Minibinder variants against a DUF2007 domain-containing protein

The target is a DUF2007 domain-containing protein from Sphingomonadales.

Target sequence: MPLVELVRLPNGAEAELLRGRLESAGVHAVCFDAGMNIAESVGLMIPVRIMVLDEDLGEARALMAEFGAE

Starting binder: SSPVEAFAAYLRRERGYGIRLSEEMIAVMRDRPEKYGPEGIRALERFVRLLRDENASAEELVEAYKRAYELIEDDRAEIVAEVLRRRKAAQ

Modelled complex:
């Protein structure tokens, strides 16, 4: 599939922050399921998914590793 | 606030992102009319209008979001992948 899941996050705010950081670093991303996550309030039933192009998955993962080291 | 109000607040906080993505999806869908029907496009257009409308209720906005994403559900990943490809090609 040309669109793949990078990561699942417990809430929409955290997901939008990561998406914004990825976009700033040159990796385009979108959030799936944000509406269901907000309605659940717990996040574990329907987590927010960050989706990227399959060809960008490696770069996105490398950026996430750099973000986590900060 | 209620779940509907909380989701509307989220959509409004991310208004720029939501409008941009919706308009990009509409463009992808319009380029392939043999593949994508007009109902999804109309629903996304309504969602954009309500997202821009400062007077829209939370209920109207959330319902428009849900209706649009219900109509495009089976094609959403493919549409969004093409949006992201177009963004990448433009940089």
């Amino acid at each position: 599939m040309p669109l793949v899941e990078l990561v699942r996050l417990p809430n929409g705010a955290e997901a939008e922050l990561l998406r914004g950081r990825l976009e700033s670093a040159g990796v385009h991303a979108v959030c799936f399921d944000a509406g269901m996550n907000i309605a659940e309030s717990v996040g574990l039933m329907i987590p927010v998914r960050i989706m990227v192009l399959d060809e960008d998955l490696g770069e996105a993962r490398a950026l996430m590793a750099e973000f986590g080291a900060e | 606030s209620s779940p509907v109000e909380a989701f509307a607040a989220y959509l409004r906080r991310e208004r720029g992102y939501g409008i941009r993505l919706s308009e990009e999806m509409i463009a992808v869908m319009r380029d392939r009319p043999e593949k994508y029907g007009p109902e999804g496009i109309r629903a996304l257009e309504r969602f954009v209008r309500l997202l821009r409308d400062e007077n829209a209720s939370a209920e109207e906005l959330v319902e428009a979001y849900k209706r649009a994403y219900e109509l495009i559900e089976d094609d959403r990943a493919e549409i969004v992948a093409e949006v992201l490809r177009r963004r990448k090609a433009a940089q």

All structures and binding effects described here are computed predictions, not experimental measurements.

(1) The first candidate carries A6H, R76I, R85Y and K88R. In the starting binder, Ala6 grazes target Ile38, Arg76 and Arg85 rest on target Phe32 and Leu53 respectively, and Lys88 forms salt bridges with target Glu55 and Asp56. The changes are predicted to destabilize binding, so the starting design remains the baseline. Binder His6 reaches target Leu44 and Tyr85 hydrogen-bonds to target Glu55, but Arg88 pairs only with Glu55. Losing that second salt bridge and some packing elsewhere may outweigh the gains.

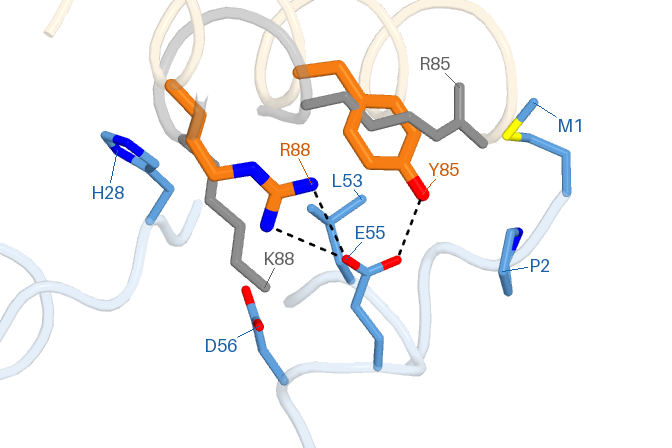
K88R and R85Y near target Leu53, Glu55 and Asp56, with old side chains gray, new ones orange and target residues blue. These views use one predicted model apiece and draw its polar contacts as dashes; the text counts only contacts that most of the models share.

(2) This candidate combines E14N and A77D. Binder Glu14 lies against the like-charged target Glu16, and Ala77 skims target Leu3 and Phe32. The interface is predicted to bind better, and both changes enter the baseline. Asn14 keeps the contact without the negative charge, probably relieving repulsion, while Asp77 settles against target Leu3. Either change could be responsible.

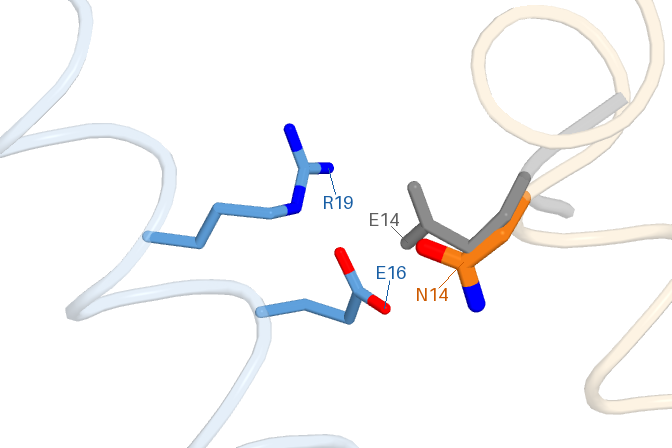
E14N beside target Glu16 and Arg19.

(3) The changes are P3A, F7Y, Y10H and R87K. In the binder's first helix, Pro3 grazes target Ile38, Phe7 contacts target Gly35 and Ile38, and Tyr10 hydrogen-bonds to target Glu16. In its third helix, Arg87 pairs with target Glu23. The binder's predicted hold is stronger, and all four changes are kept. The pose shifts, with binder Tyr7, His10 and Tyr65 all hydrogen-bonding to target Asp33, and Lys87 making a backbone hydrogen bond with target His28. Surrounding the Asp33 carboxylate with donors plausibly contributes to the gain.

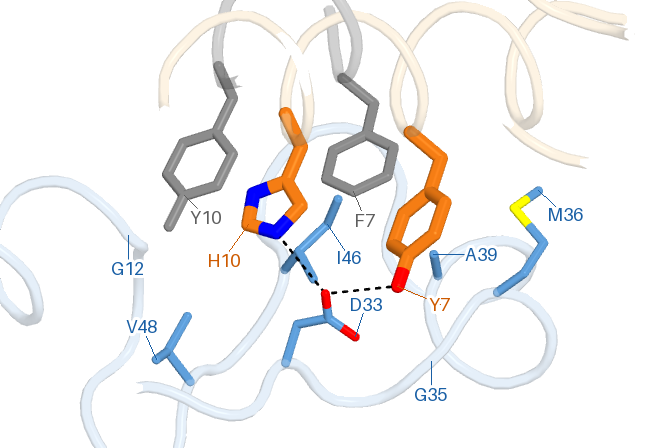
F7Y and Y10H near target Asp33, Gly35, Met36 and Ile46.

(4) This candidate carries Y7F, V80M, K87R and Q91R. Binder Tyr7 bonds to target Asp33, Val80 covers target Leu3, Val30 and Phe32, and Lys87 and Gln91 bond to target His28. The computed verdict is strongly destabilizing for binding, and the baseline stands. Those hydrogen bonds disappear, and Met80 retains only target Phe32. Binder Arg87 regains target Glu23 but approaches the positive target Arg19, probably offering little compensation.

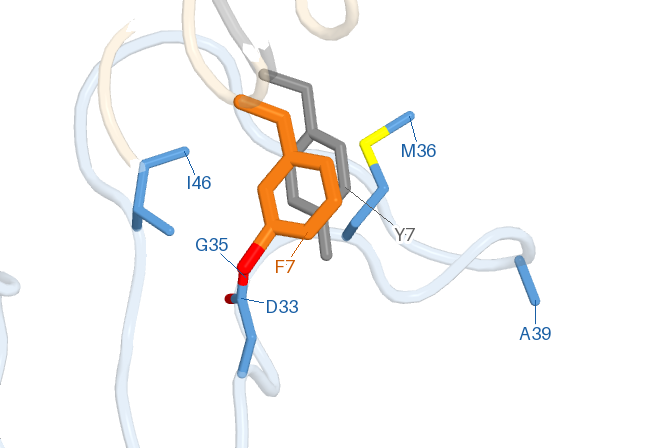
Y7F beside target Asp33 and Met36.

(5) Here Y7F accompanies Y65H, R76I and K87R. Binder Tyr7 and Tyr65 both bond to target Asp33, while Arg76 meets target Phe32 and Lys87 meets target His28. The modelled interface binds far worse, and the changes are dropped. Phe7 has no hydroxyl and His65 scarcely reaches target Asp33, so the loss of that carboxylate's partners is a likely cause.

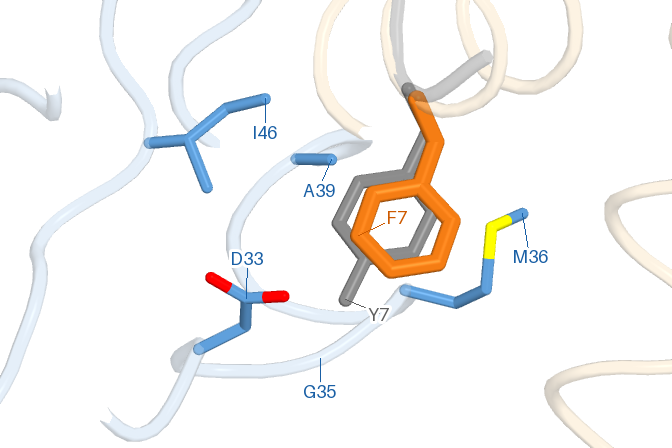
Y7F with target Asp33, Met36 and Ile46.

(6) The changes are V80Y and Q91H. Binder Val80 sits on target Leu3, Val30 and Phe32, and Gln91 hydrogen-bonds to target His28. The binder's hold is predicted to weaken, leaving the baseline in place. Tyr80 touches the same hydrophobic residues, while His91 only brushes target His28. The larger ring apparently adds too little to offset the lost bond.

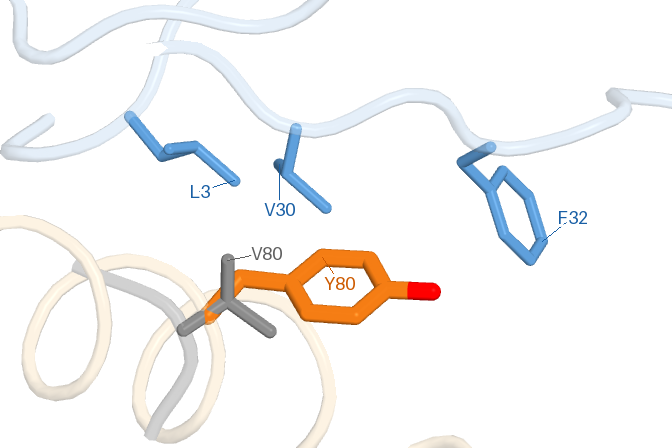
V80Y against target Leu3, Val30 and Phe32.

(7) This candidate pairs R13Q with K88I. Binder Arg13 has no consistent target contact, whereas Lys88 bridges target Glu55 and Asp56. The pair is predicted to destabilize binding and is not kept. Gln13 and Ile88 make only glancing contacts. Isoleucine cannot complement the acidic patch, which probably explains the decline, along with packing lost elsewhere.

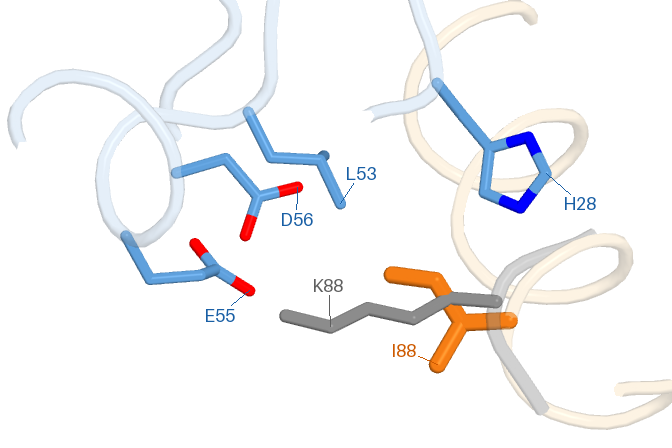
K88I near target Leu53, Glu55 and Asp56.

(8) The changes are H10R, V62K, R76K and Q91M. Binder His10 bonds to target Asp33 and touches target Ile46, while Val62, Arg76 and Gln91 contact target Met36, Phe32 and His28 respectively. The interface is expected to bind worse, so the baseline stays. Binder Arg10 and Lys62 form salt bridges with target Asp33 and Glu40 respectively. These apparently fail to repay the reduced packing on target Ile46 and Met36 and the lost bond at binder position 91.

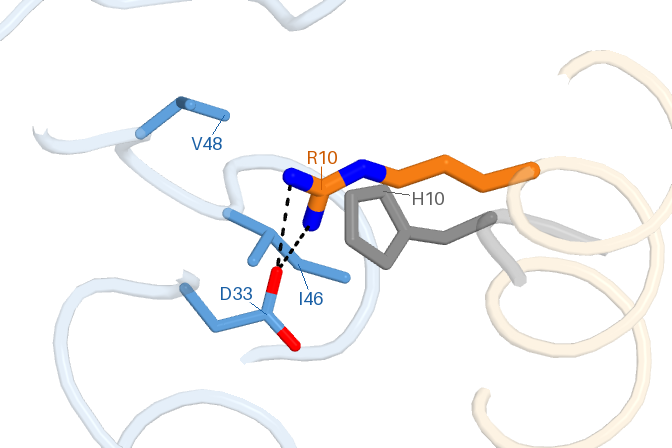
H10R beside target Asp33, Ile46 and Val48.

(9) This candidate carries F47L, Y65R, R76K and V80A. Binder Phe47 makes no lasting target contact, Tyr65 bonds to target Asp33, Arg76 touches target Phe32, and Val80 covers target Leu3, Val30 and Phe32. The modelled hold is stronger, and this becomes the baseline. Arg65 forms a salt bridge with target Asp33, a plausible source of the gain, although no change is tested alone. Lys76 and Ala80 still touch target Phe32, and binder Val4 and Tyr17 gain packing.

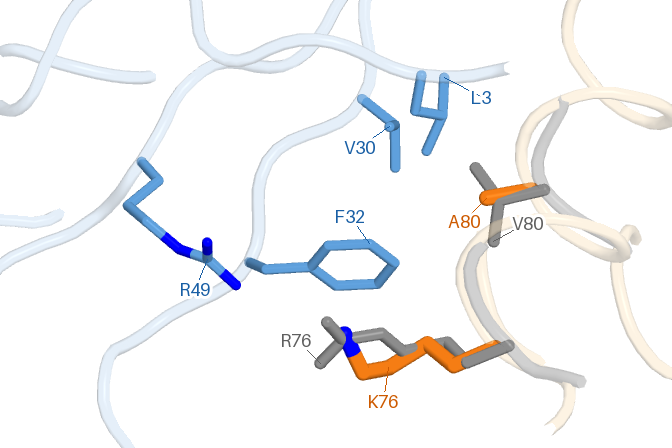
V80A and R76K near target Leu3, Val30, Phe32 and Arg49.

(10) The changes are V4I, Y7K, L11Q and K76Y. Binder Val4 touches target Met36, Tyr7 bonds to target Asp33, Leu11 grazes that aspartate, and Lys76 meets target Phe32. The set is predicted to be strongly destabilizing for binding and is discarded. The pose shifts, Ile4 and Lys7 lose regular contact, and binder His10 leaves target Asp33 for Glu40. A flexible positive side chain seems a poor substitute for the tyrosine, even near an acid.

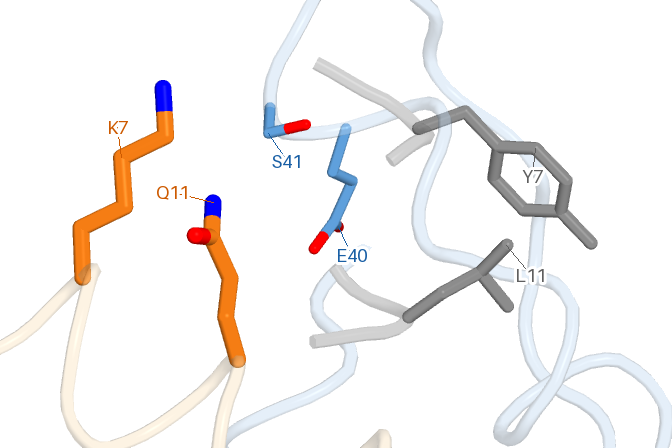
Y7K and L11Q near target Glu40 and Ser41, with the old binder superimposed on the new pose.

(11) This candidate combines Y7H, L21M, K66Y and A81L. Binder Tyr7 contacts target Asp33, Gly35, Met36 and Ile46. Leu21 covers target Val30 and Phe32, Lys66 meets target Met36, and Ala81 lies on target Pro2 and Leu3. The interface is predicted to bind far worse, and the baseline is retained. Every changed position loses contact, with His7 keeping only target Met36. Histidine may be too short to reach Asp33 from there.

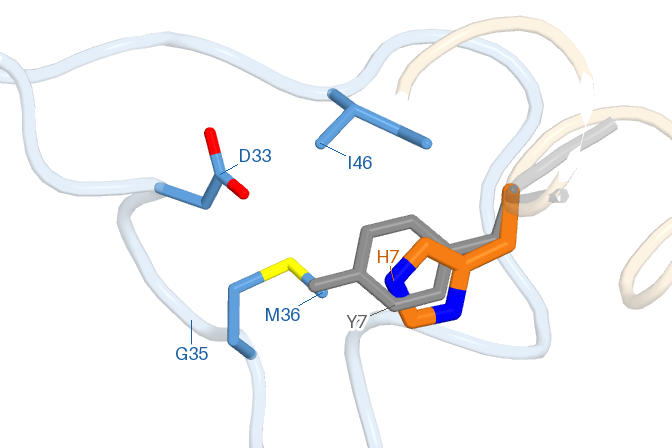
Y7H beside target Asp33, Gly35, Met36 and Ile46.

(12) The changes are Y7F and K87L. Binder Tyr7 bonds to target Asp33, and Lys87 rests on target His28 near Arg19. The binder's computed hold is weaker, and neither change is kept. Phe7 preserves the ring's packing but loses the hydrogen bond, while Leu87 sheds a charge conflict and gains a backbone bond with target His28. This suggests that the tyrosine hydroxyl matters, though the two changes are not separated.

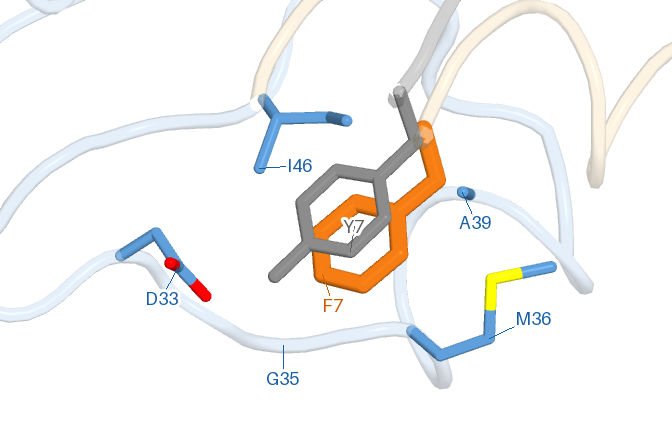
Y7F near target Asp33, Gly35, Met36 and Ile46.

(13) This candidate carries A3G, Y7F, Y17V and L84N. Binder Ala3 touches target Glu40, Tyr7 bonds to target Asp33, Tyr17 bonds to the backbone of target Cys31, and Leu84 nestles among target His28, Ala29, Val30, Val52 and Leu53. The predicted effect on binding is strongly destabilizing, and the baseline stands. No reliable pose emerges, so contacts cannot explain the result. Placing polar asparagine in a largely hydrophobic site is one possible cost.

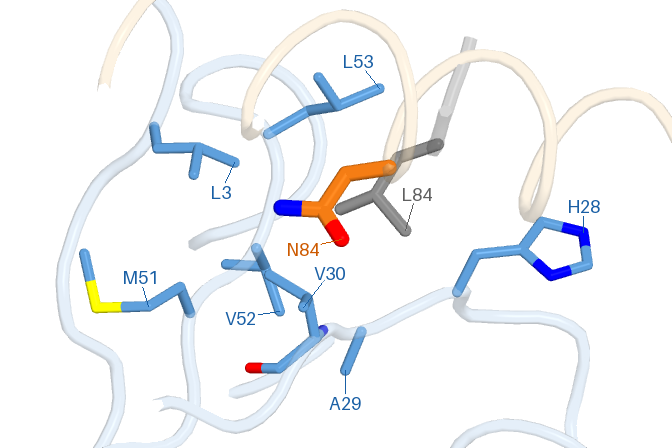
L84N among target His28, Val30, Val52 and Leu53, with the variant superimposed on the earlier pose.

(14) The changes are Y17L, K76M, D77A and A81S. Binder Tyr17 bonds to target Cys31 and lies against target Glu16, Arg19 and Val30. Lys76 meets target Phe32, while Asp77 and Ala81 touch target Leu3. The modelled interface binds worse, so the changes are dropped. Leu17 loses the bond to the target backbone, and Ala77 and Ser81 only skim the surface. These losses seem to outweigh new contacts, including a salt bridge from binder Arg20 to target Glu16.

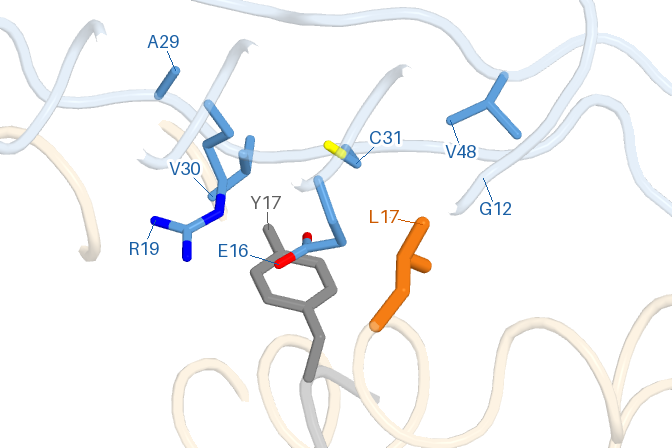
Y17L near target Glu16, Arg19, Val30 and Cys31.

(15) This candidate combines K76T, L84I, R85F and K88Y. Binder Lys76 touches target Phe32, Leu84 and Arg85 share target Leu53, and Lys88 pairs with target Glu55 and Asp56. The predicted hold is far weaker, and the baseline stays. Tyr88 trades the salt bridges for hydrogen bonds to target Asp56 and the His28 backbone, Ile84 misses target Val52, and Thr76 hardly reaches target Phe32. Binder His10 and Tyr17 also lose hydrogen bonds, suggesting disruption across the interface.

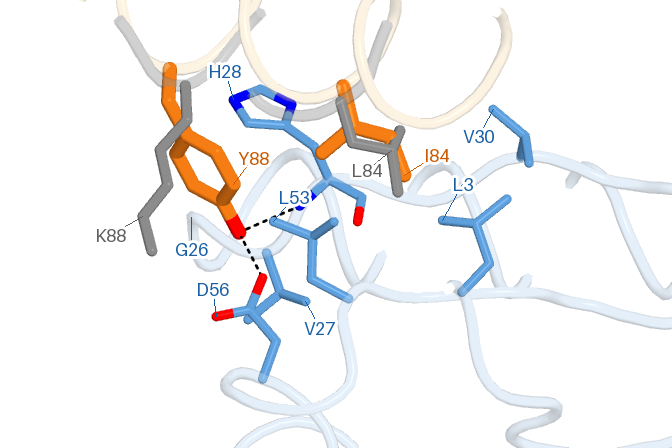
L84I and K88Y near target His28, Val30, Leu53 and Asp56.

(16) The changes are A3E, L21M, R65E and Q91M. Binder Ala3 touches target Glu40, Leu21 covers target Val30 and Phe32, Arg65 pairs with target Asp33, and Gln91 bonds to target His28. The set is computed to be strongly destabilizing for binding and is not adopted. Glu65 puts a negative charge beside target Asp33, probably turning attraction into repulsion. Glu3 loses target Glu40, Met21 loses target Phe32, and Met91 makes no hydrogen bond.

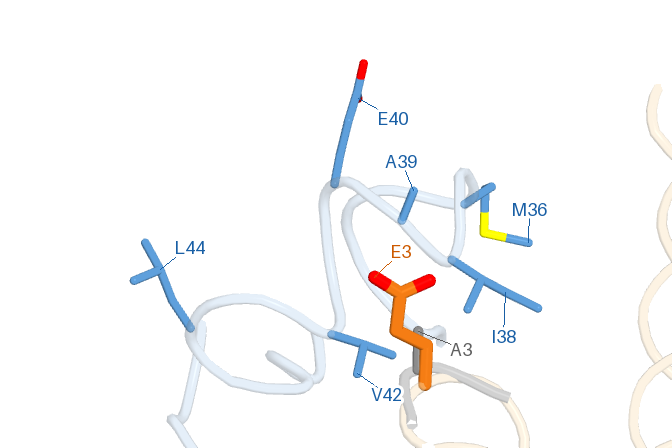
A3E near target Ala39 and Glu40.

Candidate 9 is the best design overall, with a confidently modelled interface and far better predicted binding than the start. It carries P3A, F7Y, Y10H, E14N, F47L, Y65R, R76K, A77D, V80A and R87K.

Final binder: SSAVEAYAAHLRRNRGYGIRLSEEMIAVMRDRPEKYGPEGIRALERLVRLLRDENASAEELVEARKRAYELIEDDKDEIAAEVLRRKKAAQ

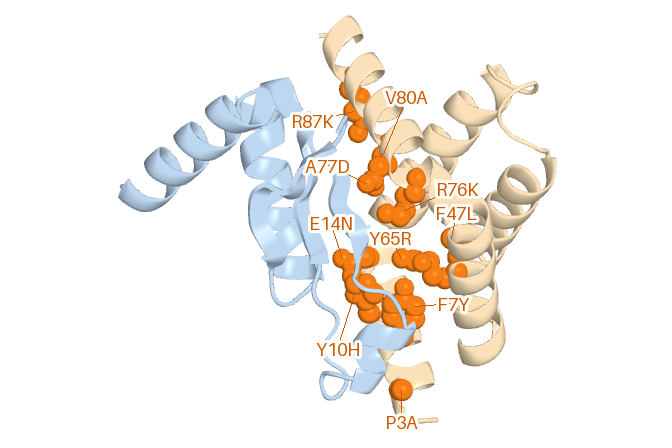
The final complex, with the target pale blue, the binder pale orange and side chains that differ from the start as orange spheres.

The predictions favor a binder that surrounds target Asp33 with partners: tyrosine at position 7 for ring packing and a hydrogen bond, histidine at 10, and arginine at 65. They also favor binder Tyr17 against the target Cys31 backbone, leucines at 21 and 84 on the hydrophobic strand surface, and Lys88 beside target Glu55 and Asp56. Small side chains suffice at binder positions 80 and 81, and a neutral residue at 14 avoids repelling target Glu16. Because the changes come in groups, these preferences are inferences. The predictions argue against replacing binder Tyr7, placing an acid near target Asp33, removing the charge at binder position 88, or giving up established packing for an extra salt bridge.